Substitutions in a nanobody against a Chloroflexota nucleotidyl transferase domain

The surface this binder covers is built from helices, neighbouring strands and loops, and it mixes hydrophobic side chains with acidic ones. It belongs to a polymerase nucleotidyl transferase domain-containing protein from Chloroflexota. Every structure and every effect on binding described here comes from computation, with no laboratory measurement behind it.

Target sequence: MNFDQIRQFAPQLFKIAQKYGILKIYVFGSIARGNSTLQSDVDFLVEMQEGRSLFGIAGFGYEAEKLLGIRVDVVPLSTLVHINDQEFVVNIQKEAIAL

Starting nanobody sequence: QVQLQESGGGLVQAGGSLRLSCAASGGISSLYGMAWFRQAPGKAREFAAGISRDGDYIDYEDSVKGRFTISRDNAKNTMYLQMNSLKPEDTAVYYCAAIVFDLDYINRGSTGEAYWGKGTQVTVSS

Structure prediction before any mutation:
Amino acid sequence: MNFDQIRQFAPQLFKIAQKYGILKIYVFGSIARGNSTLQSDVDFLVEMQEGRSLFGIAGFGYEAEKLLGIRVDVVPLSTLVHINDQEFVVNIQKEAIAL
Amino acid sequence: QVQLQESGGGLVQAGGSLRLSCAASGGISSLYGMAWFRQAPGKAREFAAGISRDGDYIDYEDSVKGRFTISRDNAKNTMYLQMNSLKPEDTAVYYCAAIVFDLDYINRGSTGEAYWGKGTQVTVSS
């Protein structure tokens, strides 16, 4: 699946995101770089509404997987500061594409 | 891989109580917390309650506040959901979820995952 295919699902993804208190959805990883395979996961970076817990990410991931028919990984923007690999964090921020 | 096993579901009359358990096994070094979701017939899976790894943050869906109590026994790696004053509307399959963030993102390309149990049925008769 490529980025243009994911973008076609954006209205449905935003509806799911709203349910779980997600304000913004970005794509990163191989899909954002344009080098995804048929086996590639979809990597979402999400911005949570202020004051919302992170438990809703499990719900968003589950429903997004059902919608897209492929594995989905979900990373909250707020957790990036805790990642030890600084180069990885910088690369996500550079490559992320807003839906 | 994290493995989750729910138990404690069953049939109960309205006003009754049940206690669900979710035993976690496998490596969970980056656990953010655990949660209960529920799925009523013909409906989407919905958040019910969550508890952080250290037990210092707890969240409830509004419809269960005051009736459900989530807790965790870290020595047993087990989460519990005490469900009191049950209503027919609480009838659902209850799923345990473990929310994991891998803070050492070196392999696999993933820093956020949810692991799910197979679910336990709760049926509340009127």
């Amino acid at each position: 699946m490529n980025f243009d295919q994911i973008r076609q699902f954006a209205p449905q993804l935003f509806k799911i995101a709203q349910k779980y208190g997600i304000l913004k959805i970005y794509v990163f990883g191989s899909i954002a770089r344009g080098n995804s395979t048929l086996q590639s996961d979809v990597d979402f970076l999400v911005e949570m509404q202020e004051g919302r817990s992170l438990f809703g990410i499990a719900g968003f991931g589950y429903e997004a997987e059902k919608l897209l028919g492929i594995r989905v990984d979900v990373v909250p923007l707020s957790t990036l500061v805790h990642i030890n690999d600084q180069e990885f964090v910088v690369n996500i921020q550079k490559e992320a594409i807003a839906l | 891989q994290v493995q989750l096993q729910e138990s404690g579901g069953g049939l109960v009359q309205a006003g009754g109580s049940l206690r669900l358990s979710c035993a976690a096994s496998g490596g969970i070094s980056s656990l953010y917390g655990m949660a209960w979701f529920r799925q009523a017939p013909g409906k989407a899976r919905e958040f019910a309650a969550g508890i952080s790894r250290d037990g210092d943050y707890i969240d409830y869906e509004d419809s269960v506040k005051g009736r459900f109590t989530i807790s965790r026994d870290n020595a047993k790696n087990t989460m519990y959901l005490q469900m009191n004053s049950l209503k027919p509307e609480d009838t659902a399959v209850y799923y345990c979820a473990a929310i994991v963030f891998d803070l050492d993102y070196i392999n696999r390309g993933s820093t956020g995952e949810a692991y799910w149990g197979k679910g336990t049925q709760v049926t509340v008769s009127s």

Residues are numbered sequentially along each chain, without an antibody numbering scheme. All substitutions are in the binder. Each candidate is made from, and compared with, the current lead, which at first is the starting nanobody.

1. If the binder carried Y32M and L103Y, would its binding get stronger? Result: No, it is predicted to weaken. In the lead, CDR1 residue Y32 lies against target L54 and F55 and hydrogen-bonds to the L54 backbone, while CDR3 residue L103 meets target H82 and makes a backbone hydrogen bond with N84. The candidate has no reliable pose, and neither substitution can be singled out.

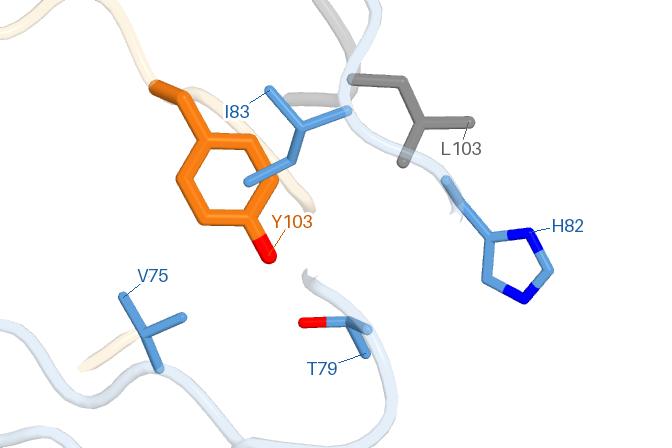
L103Y, laid onto the earlier pose near target V75, T79, H82 and I83, with the old side chain gray, the new one orange and target residues blue. In every panel, a dashed line is a polar contact in that particular model; the description keeps to bonds found in a majority of the models.

2. What verdict would you give T111S in CDR3? Result: Neutral; predicted binding is about flat, and the lead stays. Threonine rests against target V75 and F88, whereas serine, a methyl group smaller, only grazes D73. Binder L103 gains contact with target I83, which may offset the loss.

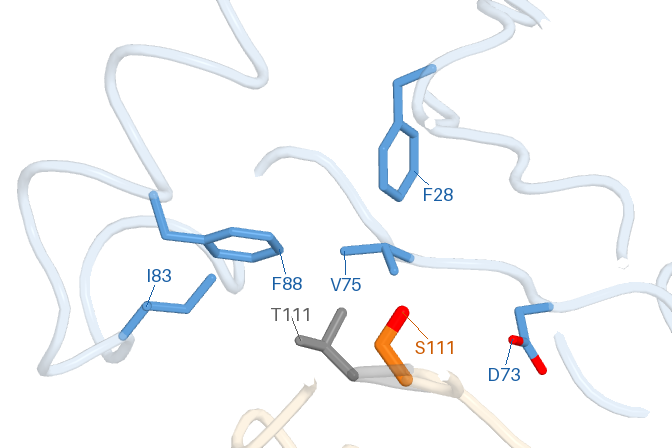
T111S near target D73, V75, I83 and F88.

3. May I ask whether S52F is bad news for binding? Result: Yes, very bad news in the prediction. This CDR2 serine only brushes target F55, and with phenylalanine no dependable pose emerges. There is probably too little room for a ring.

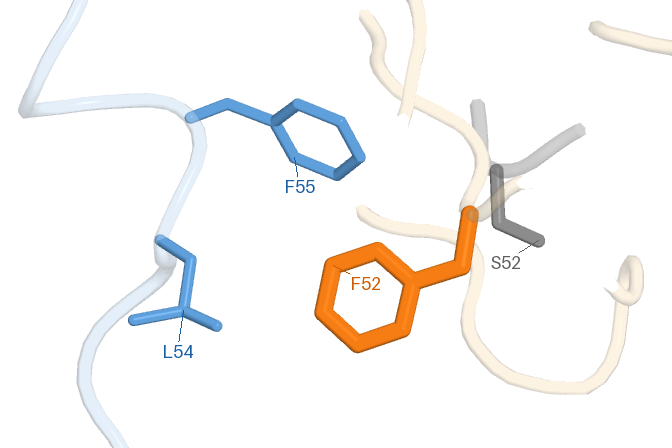
S52F near target L54 and F55.

4. With F101K and L103F in CDR3, would binding get stronger? Result: No, the modelled binding weakens. Binder F101 nestles among target L54, I57, P76 and T79, and lysine keeps only L54. F103 reaches target V75, I83 and F88 in place of leucine's contacts with H82 and N84. Putting a charge in a largely hydrophobic site is a plausible cost, but the two substitutions are not separated.

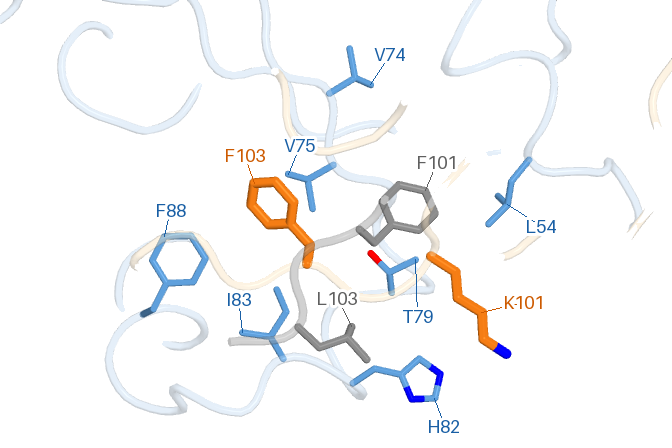
F101K and L103F near target L54, V75, T79, I83 and F88.

5. What is your verdict on E113S in CDR3? Result: Favourable; predicted binding goes up. The glutamate sits close to target D73, one negative charge beside another. Serine is uncharged and lightly touches target I57 and V74, so relief of repulsion is the likely reason. This candidate becomes the current lead.

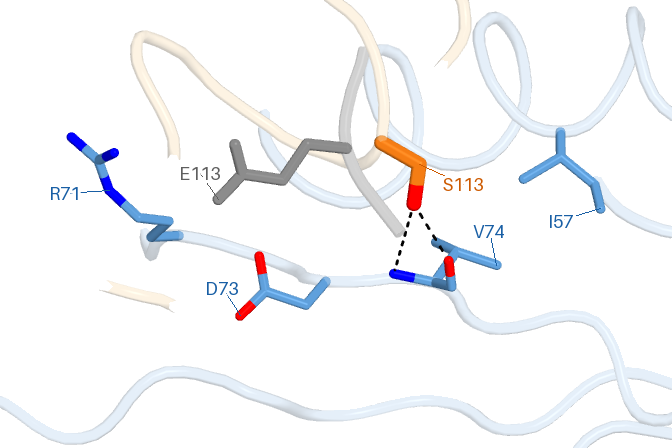
E113S near target I57, D73 and V74.

6. Is L103P bad news for binding? Result: No, it is predicted to be good news. Leucine in the current lead touches target I83, while proline settles against V75 and F88. Binder I99 gains target F55 and binder T111 gains Y62, although binder F101 loses T79 and A114 loses A58. Proline restricts the backbone and may hold CDR3 in a useful shape. L103P is carried forward with E113S.

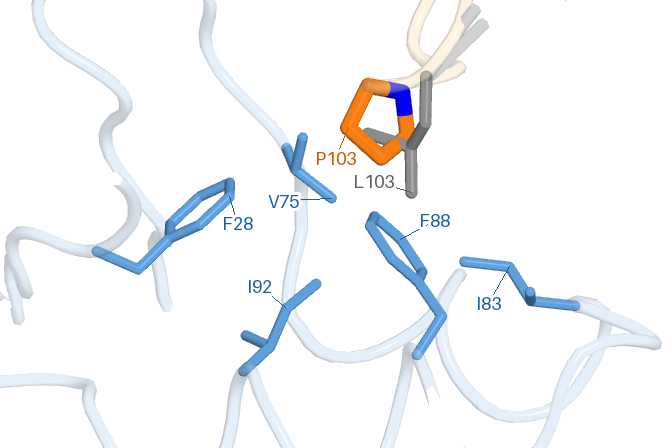
L103P near target V75, I83 and F88.

7. If the binder carried G50I in CDR2, would it bind more strongly? Result: No, it is expected to bind far more weakly. Glycine, which has no side chain, makes only glancing contact with target F55. Isoleucine leaves the model without a convincing pose, perhaps because it takes space that F55 needs.

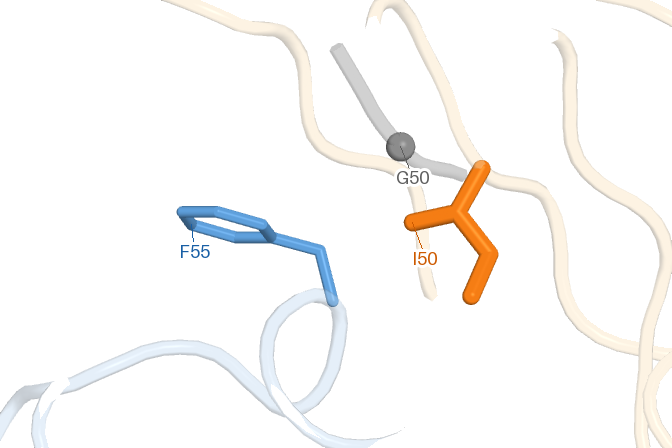
G50I beside target F55.

8. How would you judge Y32F together with S110D? Result: Unfavourable; computed binding goes down. F32 keeps tyrosine's packing with target L54 and F55. In CDR3, S110 skims target R71, but aspartate finds no steady partner. The pose shifts, with binder P103 leaving target V75 and T111 leaving Y62 and E65, despite gains elsewhere. The missing hydroxyl, the added charge or both could be responsible.

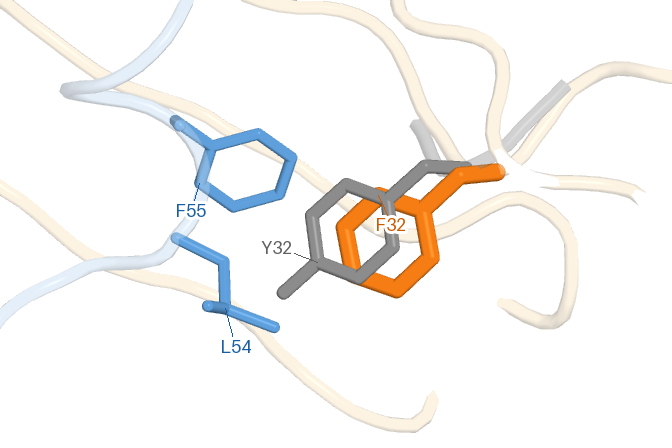
Y32F beside target L54 and F55.

9. May I ask whether S113D is bad news? Result: Yes, the prediction says it is. In the current lead, S113 hydrogen-bonds to the backbone of target V74. Aspartate gives up that bond and just reaches target D73, the pose moves, and binder P103 loses target V75 and F88. As with glutamate, an acid here probably sits poorly beside D73.

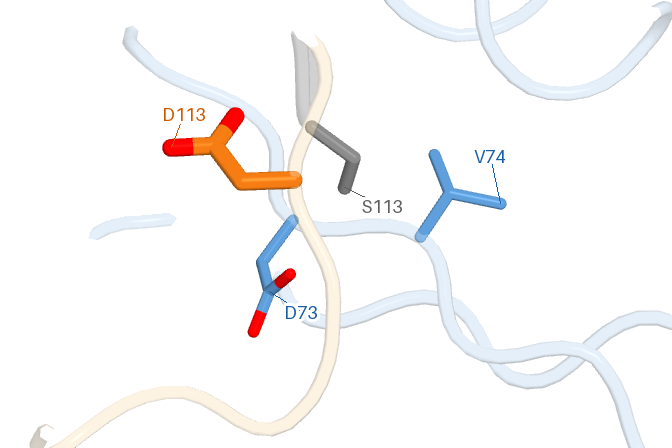
S113D near target D73 and V74.

10. Would Y32M on its own strengthen binding? Result: No, it is predicted to weaken it. Methionine exchanges tyrosine's contacts with target L54 and F55 for one with T79. In the shifted pose, binder D59 loses its hydrogen bond to target S53, and binder F101 slides from L54 toward T79 and I83. A flexible chain seems a poor replacement for the flat ring.

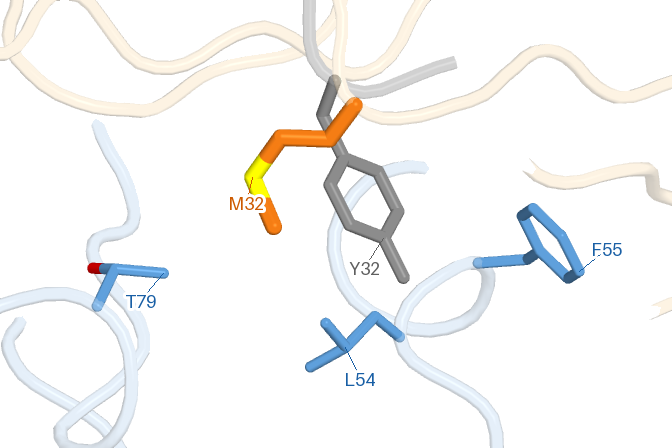
Y32M near target L54, F55 and T79.

11. What verdict would you give G50F? Result: Strongly unfavourable; predicted binding falls a long way. Glycine's faint contact with target F55 gives way to a complex that cannot be modelled with confidence. Two aromatic rings can stack well, but here there appears to be no room for the second.

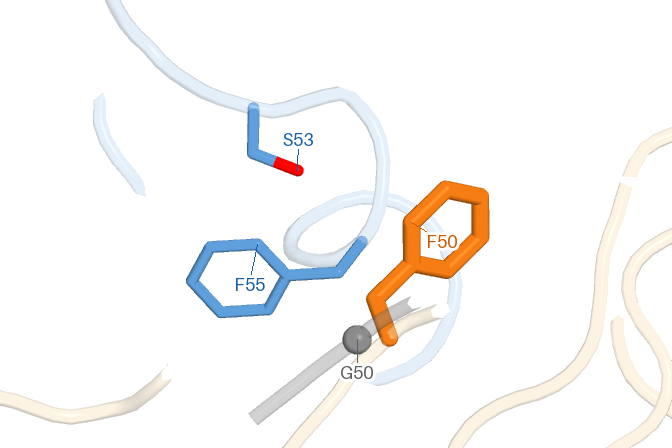
G50F near target S53 and F55.

12. Is G50E bad news for binding? Result: Yes, the predicted loss is large. Where glycine lies at the edge of target F55, glutamate yields no trustworthy pose. Since acidic and hydrophobic replacements fare alike, size is the likelier common cause.

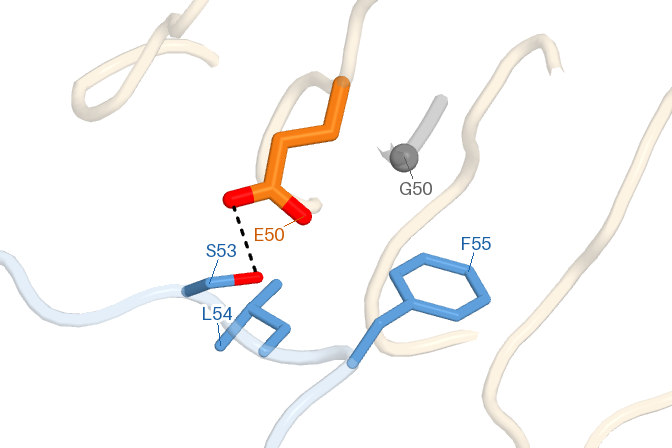
G50E near target S53, L54 and F55.

13. If the binder carried S110W, would binding get stronger? Result: No, the model has it weakening. Serine hardly touches target R71, while tryptophan leans on V75 and I83. However, the pose shifts and binder P103 loses target V75 and F88. The large ring may be competing with the proline for the same surface.

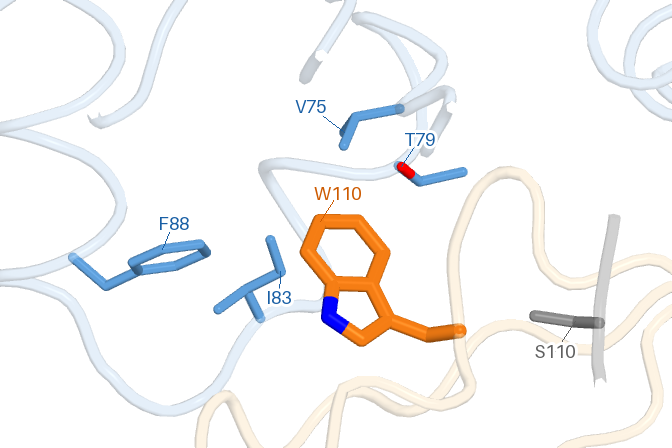
S110W near target V75, T79, I83 and F88, with the old binder laid onto the new pose.

14. What is your verdict on G112I in CDR3? Result: Strongly unfavourable; computed binding drops sharply. Glycine makes a backbone hydrogen bond to target E65. In a shifted pose, isoleucine instead contacts target L54, I57 and P76, and binder F101 loses L54 and I57. The new hydrophobic contacts apparently come at the expense of the ring that already fills this site.

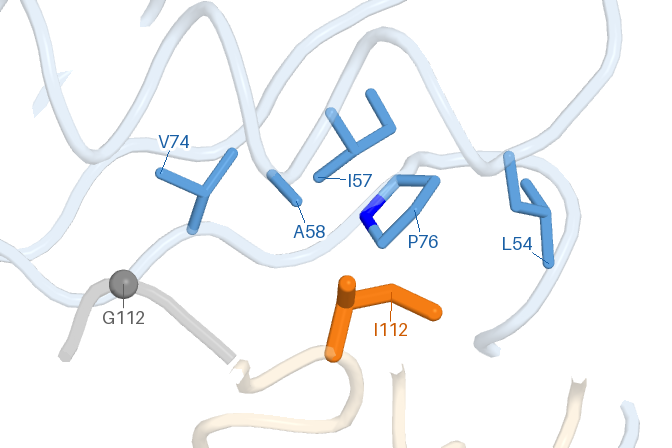
G112I near target L54, I57 and P76, with the old binder laid onto the new pose.

15. May I ask whether I28L with Y57I is bad news? Result: No, it is good news for predicted binding. CDR1 position 28 has no lasting target contact with either side chain. In CDR2, Y57 brushes target F55, and isoleucine brushes S53 and F55. Binder F101 and A114 regain target T79 and A58, while I99 loses F55 and P103 loses V75. These contacts do not clearly explain the gain or assign it to either substitution. Both enter the current lead.

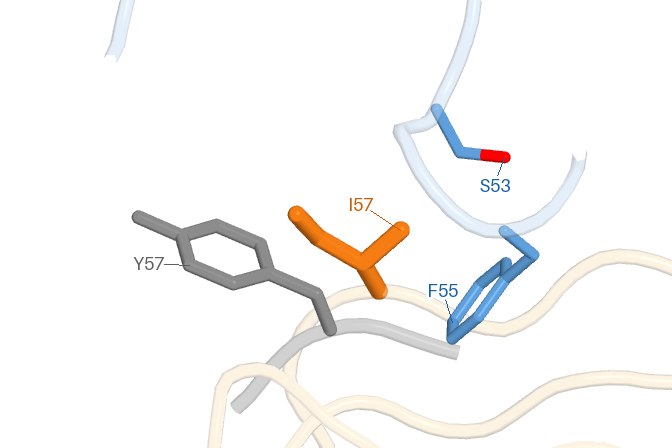
Y57I near target S53 and F55.

16. With G50K, would binding get stronger? Result: No, it is predicted to become far weaker. Glycine scarcely meets target F55, whereas lysine lies against it and hydrogen-bonds to S53. Yet binder framework residue F47 loses F55, and framework R45 loses its hydrogen bonds to target Y20 and Y62. Making room for a side chain seems to cost more than its contacts return.

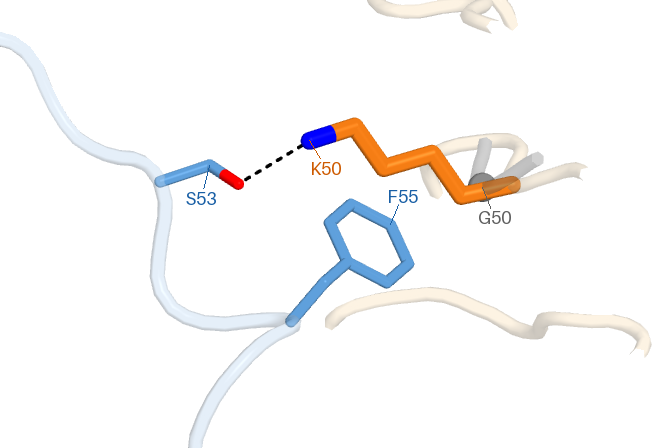
G50K near target S53 and F55.

17. How would you judge Y32D together with P103L? Result: Strongly unfavourable; modelled binding goes far down. Aspartate keeps neither tyrosine's packing with target L54 and F55 nor its hydrogen bond to the L54 backbone. The restored leucine loses proline's backbone bond with target N84 and only grazes I83. Both substitutions remove contacts, and their shares of the loss are unknown.

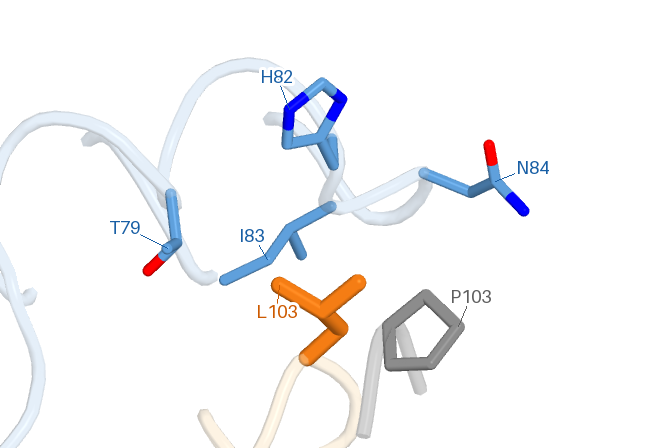
P103L near target T79, H82, I83 and N84.

The best design overall is candidate 15, which carries I28L, Y57I, L103P and E113S. It is predicted to bind far better than the starting nanobody, and its interface is modelled with confidence.

Final sequence: QVQLQESGGGLVQAGGSLRLSCAASGGLSSLYGMAWFRQAPGKAREFAAGISRDGDIIDYEDSVKGRFTISRDNAKNTMYLQMNSLKPEDTAVYYCAAIVFDPDYINRGSTGSAYWGKGTQVTVSS

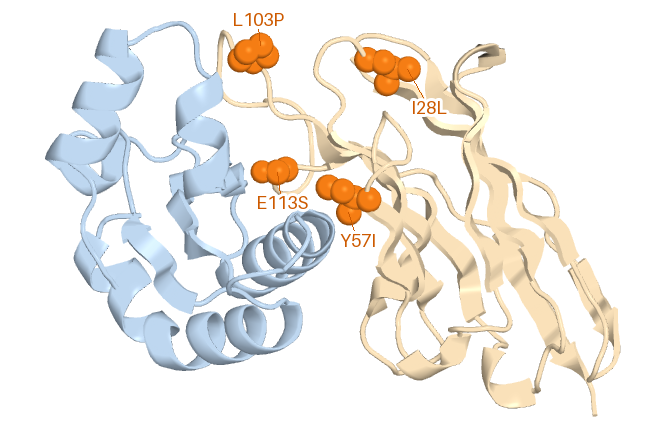
The whole final complex, with the target pale blue, the binder pale orange and the side chains that differ from the start as orange spheres.

What does this target want from a binder? The predictions favor hydrophobic, largely aromatic cover for its helical face. Binder Y32 lies over target L54 and F55, binder F47 meets F55, and binder F101 fills the site formed by L54, I57, P76 and T79. Binder F37, I99, A114 and W116 gather around target A58, and binder R45 and D59 add hydrogen bonds to target Y20, Y62 and S53. Of these positions, only 32 and 101 are varied, and every candidate that changes either is predicted to bind less well.

Along the target's strands, the predictions favor small, uncharged CDR3 residues: serine at 110, glycine at 112 and serine at 113, which hydrogen-bond to target R71, V72 and V74 respectively in the final model. Binder R108, itself never varied, forms salt bridges with target D43 and D73. Proline is preferred to leucine at binder position 103, where its backbone and the neighbouring D104 bond to target N84.

The predictions argue against an acid at binder position 113, bulk at 52, 110 or 112, and all the side chains tried in place of G50. On this surface, a larger residue that gains contacts of its own often does so while established ones are lost.